# Fitting an antibody to a bacterial histone-like protein

How does an antibody hold a surface where oily and polar groups sit side by side? Covering a hydrocarbon side chain releases water, but covering a polar one is costly unless the binder supplies a partner. This largely helical site mixes both kinds. It belongs to a CBF/NF-Y/archaeal histone domain-containing protein from an Omnitrophica bacterium, and the sequence may be just one domain.

Target: MSGINWDDKAKDIFDKVISNLPQFHRTIAEKLVKESAENLARDRNSSIVQEKDLVAAFFKEVPPAFKEMMRRLFNKLGIEYEE

Starting antibody Fv: VH: QVQLPESGPRLVKPSETLSLTCSVSGESISNSISEWTWIRQHPGKGLEWIGNIDFNRKTNYSPSLKTRLTISIDTSKNQFYLRLNSATAADTAVYYCARLALERDEGGRLSHLSNVWGQGTTVTVSS VL: DIVMTQSPLSLPVTPGEPASISCRSSQSLRLRDGANFLDWYLQKPGQSPQLLIYLDSIRLSGVPDRFSGSGSGTYFTLKISRVEAEDVGVYYCMQHLGDYNTFGQGTKVEIK

The two are predicted to dock like this:
């Protein structure tokens, strides 16, 4: 069974965010945020992860204490988001 | 509650391998969102970071130790390890293992960091 | 290598006094105008170290609010608004921006 595919833009954004995270946060995103984004895409009956799934996954998985750090990073990278 | 007893030989001969085990109790290494770290403290000195391994088995090593250093996990034994080859007297220290983890709240969301250290074990490198 | 330099190395205090410890890094620890990748640890006498402050300003659970961190990329301060006897010990900053972590040399806080 093949896994879920990622839209090119979503994948590019994920790679950019990952490359800008420190050790521990990078590992969290590579595993937990990726899985959450895939689940969110499946929950809306999609076979493709889109940018909106990724952004929602980040805000879902990031503890409240780290949300301001994440907002700053998204702003710096030009990533639009809704909380 | 998570506990991290360190164990291993307390006396190591020069040129031999310094090997330590951190046994994890109170949680499964494979089921935690965590980073497992070795730190040492030379007699009368401050803390020196050695390296870490995370739940995805990615490692980072201190540049000064990297050529001699291996950190690994055995999930079936719920342990992680420090191996430092070619020991010298300069490796004499108290060695700590430590965990940094994201904990989940009652709703299953990642909510806060927790940090647990072992009690430390003294290793002497001497002939 | 990212070098962390602490000041002062020794800080005698009286309980009820404020205390301030600084840490300077040889490189900016600020990720693209985002977070500062600088943590603070405390090692109380005879104990293992403990993490107090994560990413410059985030207190761990159970850390009293008299502890606060702030910083500006290469210069960081840990403040204790009113020192208590239980706050004695050696404080360390640690950077974790690079591919490896580096501790400062420590600041010993002790009762006068």
């Amino acid at each position: 069974m093949s896994g879920i595919n990622w839209d090119d833009k979503a994948k590019d954004i994920f790679d950019k965010v990952i490359s800008n995270l420190p050790q521990f946060h990078r590992t969290i995103a590579e595993k937990l945020v990726k899985e959450s984004a895939e689940n969110l895409a499946r929950d809306r009956n999609s076979s493709i992860v889109q940018e909106k799934d990724l952004v929602a996954a980040f805000f879902k998985e990031v503890p409240p204490a780290f949300k301001e750090m994440m907002r700053r990073l998204f702003n710096k990278l030009g990533i639009e988001y809704e909380e | 509650q998570v506990q991290l007893p360190e164990s291993g030989p307390r006396l190591v001969k020069p040129s031999e391998t310094l090997s330590l085990t951190c046994s994890v109790s109170g949680e499964s290494i494979s089921n935690s969102i965590s980073e497992w770290t070795w730190i040492r403290q030379h007699p009368g000195k401050g803390l020196e970071w050695i390296g870490n391994i995370d739940f995805n088995r990615k490692t980072n090593y201190s540049p000064s130790l990297k050529t001699r250093l291996t950190i690994s996990i055995d999930t079936s034994k719920n342990q992680f390890y420090l191996r430092l080859n070619s020991a010298t007297a300069a490796d004499t220290a108290v060695y700590y293992c430590a965990r940094l983890a994201l904990e989940r709240d009652e709703g299953g969301r990642l909510s806060h960091l927790s940090n647990v250290w072992g009690q430390g074990t003294t290793v002497t490198v001497s002939s | 290598d990212i070098v962390m330099t602490q000041s002062p190395l020794s800080l005698p205090v009286t309980p009820g006094e404020p205390a301030s410890i600084s840490c300077r890094s040889s490189q900016s620890l600020r990720l693209r105008d985002g977070a500062n990748f600088l943590d603070w640890y405390l090692q109380k006498p005879g104990q293992s170290p403990q993490l107090l402050i994560y990413l410059d300003s985030i207190r761990l659970s159970g850390v009293p609010d008299r502890f606060s961190g702030s910083g500006s990329g290469t210069y960081f301060t840990l403040k204790i608004s009113r020192v208590e006897a239980e706050d004695v010990g050696v404080y360390y900053c640690m950077q974790h921006l690079g591919d490896y972590n580096t501790f400062g040399q420590g600041t010993k806080v002790e009762i006068k």

Numbering runs sequentially along each chain, and residues marked heavy or light belong to the antibody. Every structure and every shift in binding here is computed, with nothing measured.

## Around the heavy–light junction

Q: The starting design has no reliable pose on the target. What does heavy S111G/L113D do in CDR-H3?

A: It comes out behind in the prediction. Glycine loosens the backbone and aspartate replaces grease with charge, but with no trustworthy pose before or after, contacts cannot explain the result.

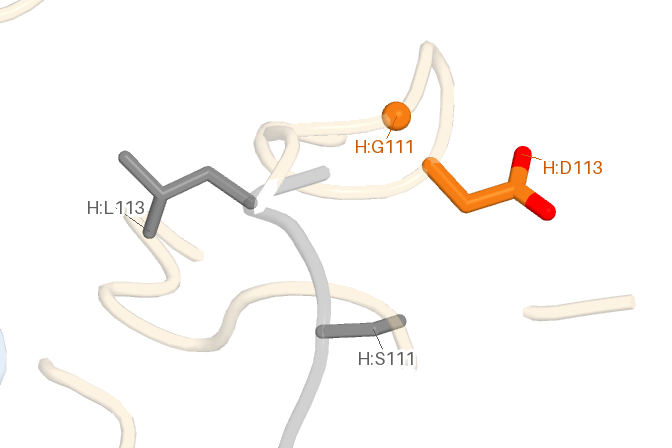
Heavy S111G/L113D, with old side chains gray and new ones orange; target residues, blue in the close-ups, are too distant to appear here. In every panel, a dashed line is a polar contact in that particular model; some don't hold up in repeat predictions, and the text doesn't count them.

Q: What about light Y54T, in the framework?

A: Predicted binding stays about level. An aromatic ring gives way to a small polar group, and the placement remains uncertain.

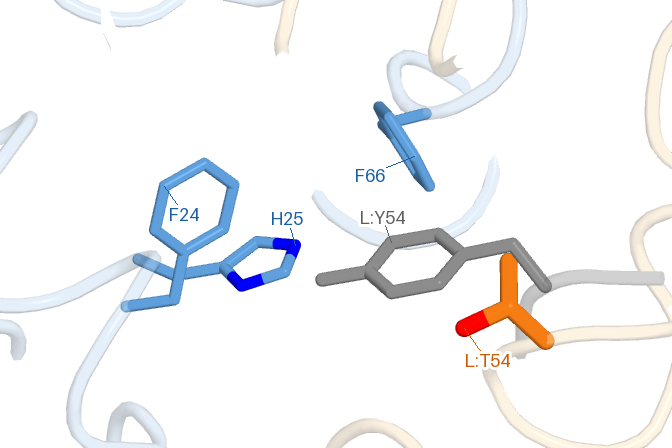
Light Y54T with target Phe24, His25 and Phe66.

Q: How does heavy E35D, in CDR-H1, fare?

A: The prediction hardly moves. The acid keeps its charge and loses a carbon, still without a dependable pose.

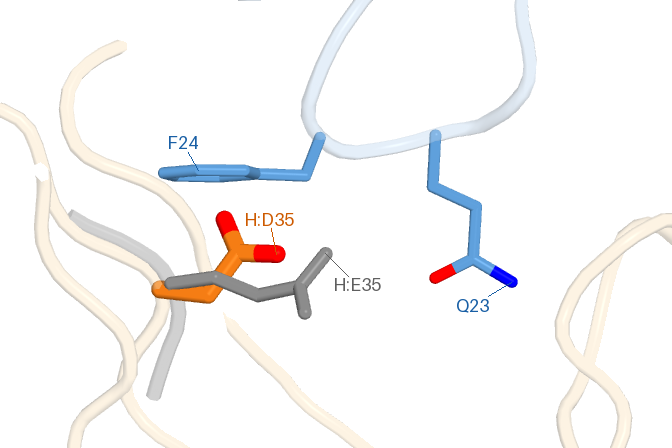
Heavy E35D with target Gln23 and Phe24.

Q: And heavy S111Y with light Y100K, one in each CDR3?

A: This design roughly ties in the prediction. Neither the new ring nor the new positive charge can be assigned a partner, so the starting sequence stays.

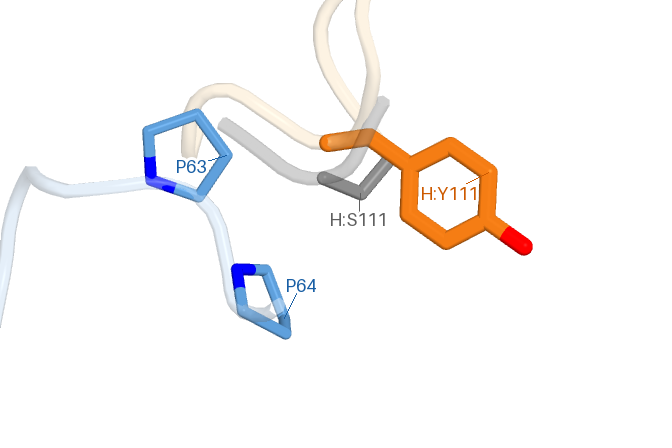
Heavy S111Y with target Pro63 and Pro64.

Q: What follows from light A35M, in CDR-L1?

A: It is predicted to improve binding and becomes the best design so far. A credible pose appears, with light Met35 against target Pro22 and Met69. The long, flexible side chain plausibly reaches nonpolar surface that alanine cannot.

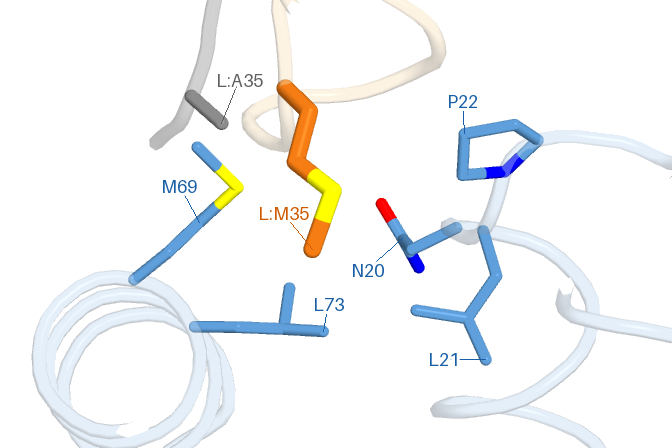
Light A35M with target residues including Pro22 and Met69.

## The CDR2 regions and light-chain loops

Q: With light Met35 in place, what does heavy F55S do in CDR-H2?

A: Predicted binding is essentially unchanged, and the change is not kept. The ring lay on target Thr27 and Ile28, while serine finds no lasting partner. Heavy Arg109 gains contact with target Lys60, which might offset the loss.

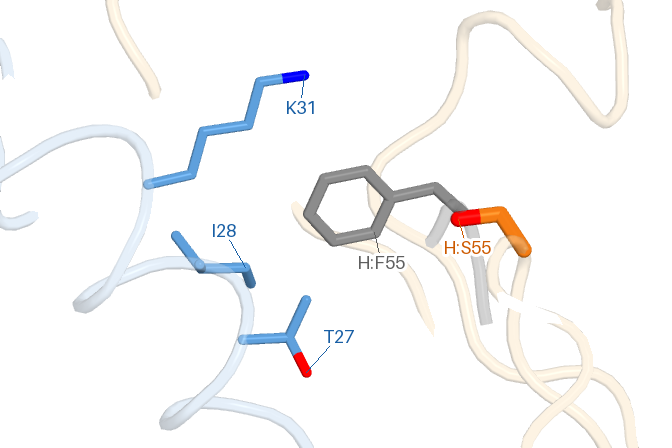
Heavy F55S with target Thr27, Ile28 and Lys31.

Q: How does light G34P/Y54W compare?

A: It falls behind in the prediction, and the pose becomes unreliable. Light Gly34 grazed target Asn20, while light Tyr54 hydrogen-bonded to target His25 and rested on both His25 and Phe66. Proline restricts the backbone and tryptophan lacks the hydroxyl, so either could be responsible.

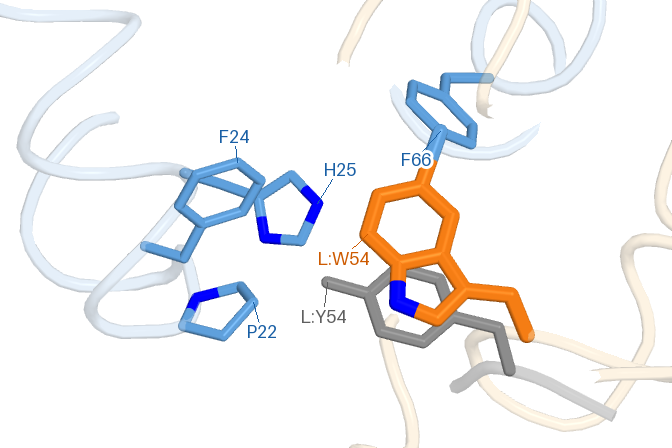
Light Y54W with target Pro22, Phe24, His25 and Phe66.

Q: What happens with light F37Y/L97P, in CDR-L1 and CDR-L3?

A: The pair comes out far ahead in the prediction and is carried forward. Light Phe37 touched target Leu21 and Pro22; tyrosine lies against Pro22 and His25 and hydrogen-bonds to the histidine. Light Pro97 brushes target Pro22, where leucine had no steady contact.

The antibody also repositions. Light Leu55 leaves target Pro22 and Met69, while heavy Ile33 reaches target Leu32, heavy Asp54 meets target Thr27, and heavy Asn52 hydrogen-bonds to target Gln23. The new hydroxyl is an appealing explanation, but the two changes cannot be credited separately.

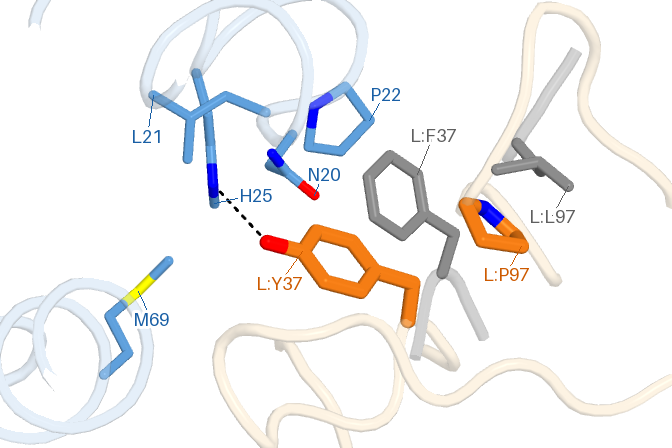
Light F37Y/L97P with target residues including Leu21, Pro22 and His25.

Q: What does light G98P do, beside light Pro97?

A: It is predicted to impair binding severely. The glycine backbone hydrogen-bonded to target Gln23, which proline only skims. Heavy Asn52 and light Asn101 lose their bonds to Gln23 too. Proline has no backbone NH and little freedom, which probably upsets this polar network.

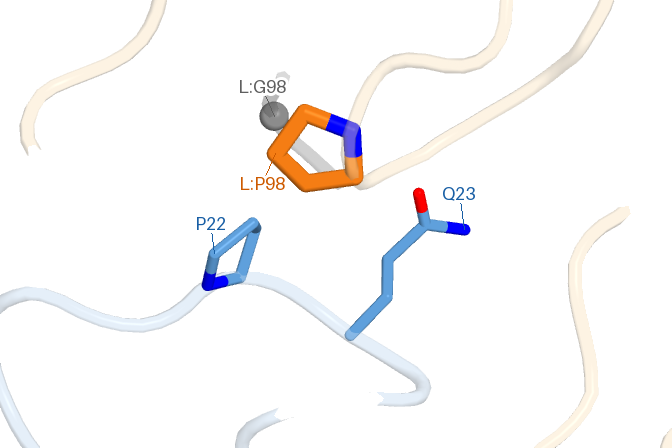
Light G98P with target Pro22 and Gln23.

## The CDR1 loops and their neighbours

Q: Where does light G34V leave the design?

A: Behind, in the prediction. Glycine lightly touched target Arg72, whereas valine presses on target Leu73 and Lys76. The pose moves, and heavy Asn52 and Asp54 lose hydrogen bonds to target Gln23 and Thr27. The local gain seems to be paid for elsewhere.

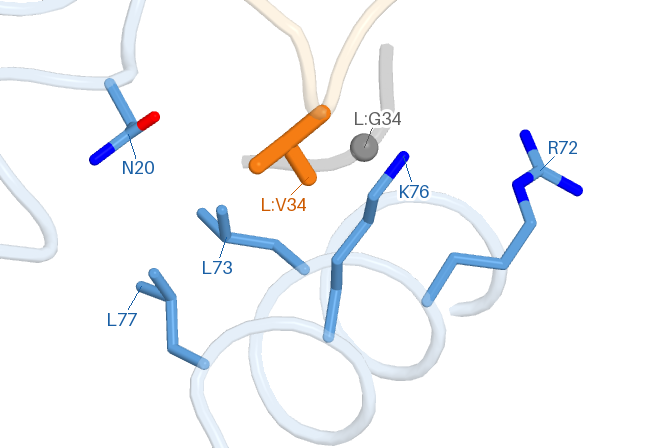
Light G34V with target residues including Arg72, Leu73 and Lys76.

Q: What about heavy S34A, in CDR-H1?

A: Binding is predicted to improve, making this the best design so far. Serine and alanine both just graze target Phe24, so contacts do not explain the gain. Shedding a hydroxyl beside an oily ring may help.

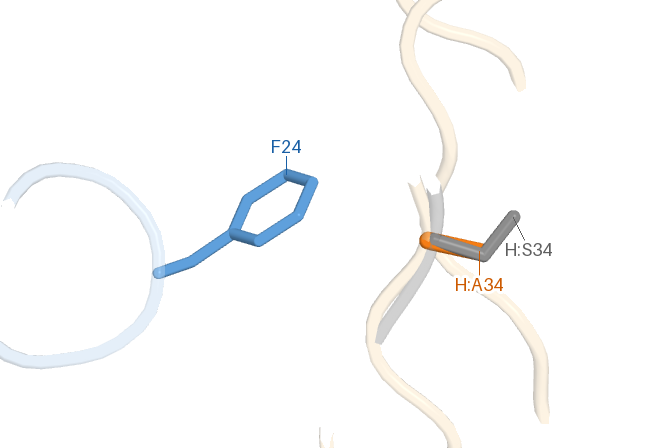
Heavy S34A with target Phe24.

Q: With heavy Ala34 kept, how does light Y37R fare?

A: It lands far behind in the prediction. Arginine still touches target Pro22 and hydrogen-bonds to the backbone of target Asn20, but gives up tyrosine's packing and bond with His25. Heavy Ile33 and Phe55 also leave target Phe24. The position appears to suit a ring that can engage the histidine.

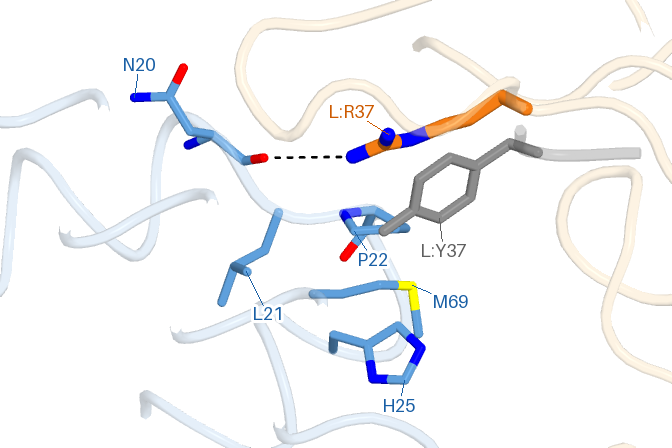
Light Y37R with target residues including Asn20, Pro22 and His25.

Q: What comes of heavy E35V with light G98P?

A: Predicted binding drops sharply, and no dependable pose remains. Heavy Glu35 had rested on target Phe24, and light Gly98 had bonded to target Gln23. The proline was already damaging alone, so the valine's share is unknown.

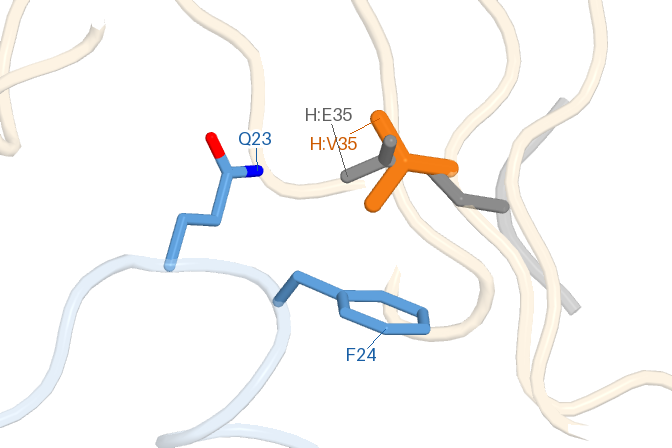
Heavy E35V with target Gln23 and Phe24.

Q: What does light D33M do in CDR-L1?

A: It is predicted to impair binding greatly. Aspartate lay against target Met69; methionine instead reaches target Asn20, Leu73, Lys76 and Leu77. Meanwhile heavy Ile33, Asn52 and Asn56 lose target Phe24, Gln23 and Lys31, respectively. Extra grease here may draw the antibody out of register.

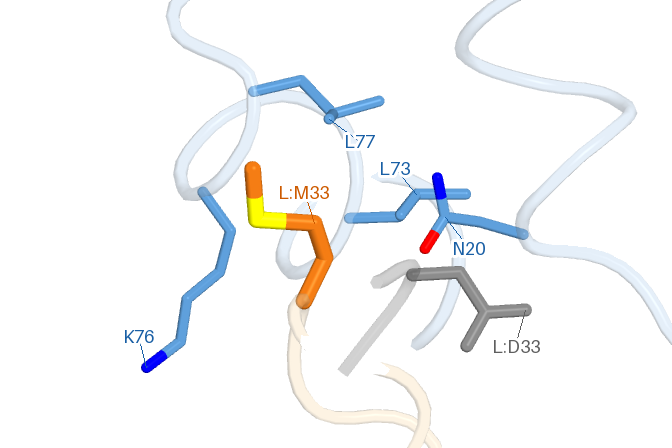
Light D33M with target Asn20, Leu73, Lys76 and Leu77.

## Across both chains

Q: How does light G98P behave alone, now that heavy Ala34 is present?

A: It trails far behind in the prediction. The backbone bond to target Gln23 again dwindles to a faint touch, and heavy Asn52 and Asn60 let go of that glutamine. A new backbone bond from light Arg32 to target Lys76 evidently cannot compensate.

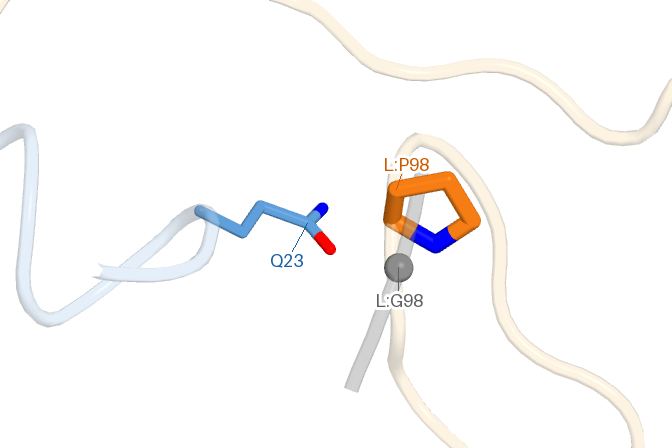
Light G98P with target Gln23.

Q: And light G34V on the same background?

A: The predicted loss is large. Where glycine skimmed target Arg72, valine sits against Arg72, Leu73 and Lys76. Heavy Ile33 loses target Leu32, and heavy Asn52 and Asn60 lose target Gln23. Glycine's small size or backbone freedom may let both chains settle together.

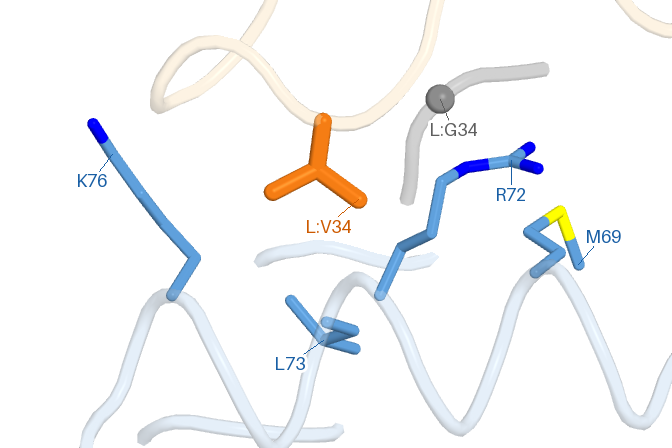
Light G34V with target Met69, Arg72, Leu73 and Lys76.

Q: What if heavy I33L accompanies light G34V?

A: The design comes out behind in the prediction. Heavy Ile33 covered target Phe24 and Leu32, while leucine meets Ile28 instead. Light Val34 touches target Leu73 and Lys76 and bonds to Arg72 through its backbone. The pose shifts, and heavy Asn52 again loses Gln23. The deficit is milder than with valine alone, but leucine's effect beside the original glycine is untested.

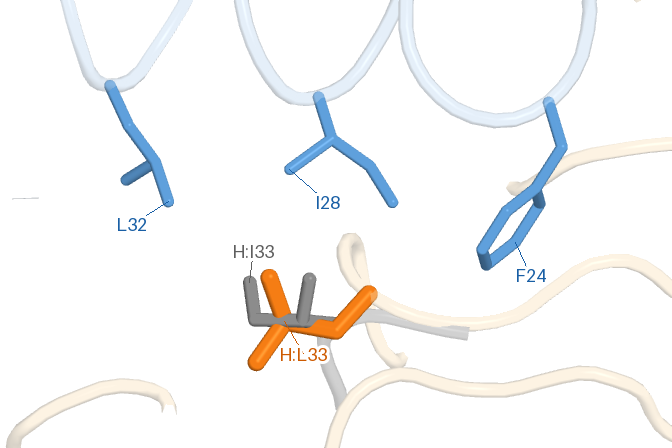
Heavy I33L with target Phe24, Ile28 and Leu32.

Q: What does heavy F55V do in CDR-H2?

A: It is predicted to impair binding badly. The ring spanned target Phe24, Thr27, Ile28 and Lys31; valine keeps only Lys31, and heavy Ile33 loses its hold on Phe24 and Leu32. Serine was tolerated here earlier, when the ring covered less, so phenylalanine's value probably depends on the present pose.

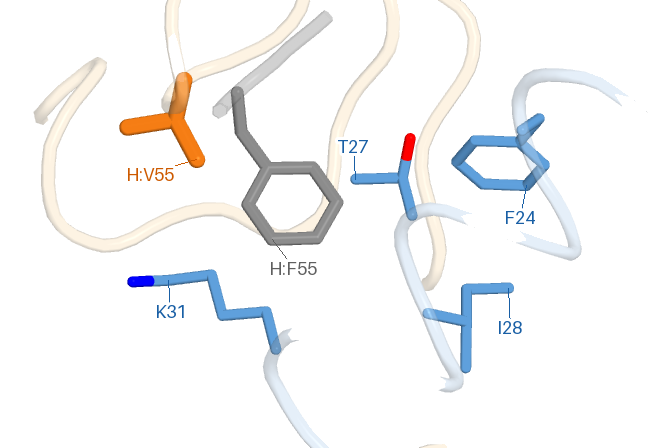
Heavy F55V with target Phe24, Thr27, Ile28 and Lys31.

## The whole interface

The best design overall carries heavy S34A and light A35M/F37Y/L97P. It comes out far ahead of the start in the prediction, with a confidently modelled interface.

Its sequence: VH: QVQLPESGPRLVKPSETLSLTCSVSGESISNSIAEWTWIRQHPGKGLEWIGNIDFNRKTNYSPSLKTRLTISIDTSKNQFYLRLNSATAADTAVYYCARLALERDEGGRLSHLSNVWGQGTTVTVSS VL: DIVMTQSPLSLPVTPGEPASISCRSSQSLRLRDGMNYLDWYLQKPGQSPQLLIYLDSIRLSGVPDRFSGSGSGTYFTLKISRVEAEDVGVYYCMQHPGDYNTFGQGTKVEIK

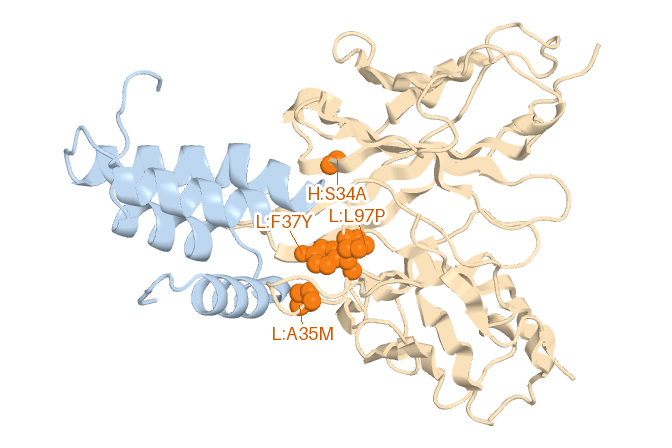
The final complex, target pale blue and antibody pale orange, with side chains that differ from the start as orange spheres.

The predictions favor nonpolar cover for target Phe24, Ile28 and Leu32, supplied by heavy Ile33, Phe55, Leu100 and Leu102, with a small alanine at heavy 34. On the light side, they favor methionine at 35 against target Met69 and tyrosine at 37 against Pro22 and His25. Light Tyr54 also bonds to His25 and joins light Leu55, light Ile58 and heavy Leu113 around target Phe66.

Polar partners complete the modelled fit. Target Gln23 hydrogen-bonds with heavy Asn52, light Asn101 and the backbone of light Gly98. Heavy Asp54 bonds to target Thr27, and heavy Lys58 forms a salt bridge with target Glu30.

The predictions argue against proline at light 98, arginine at light 37, valine at heavy 55 in this pose, and added hydrophobic bulk at light 33 or 34. Above all, they favor preserving the Gln23 network and the packing around Phe24 over gaining new contacts near target Leu73 and Lys76.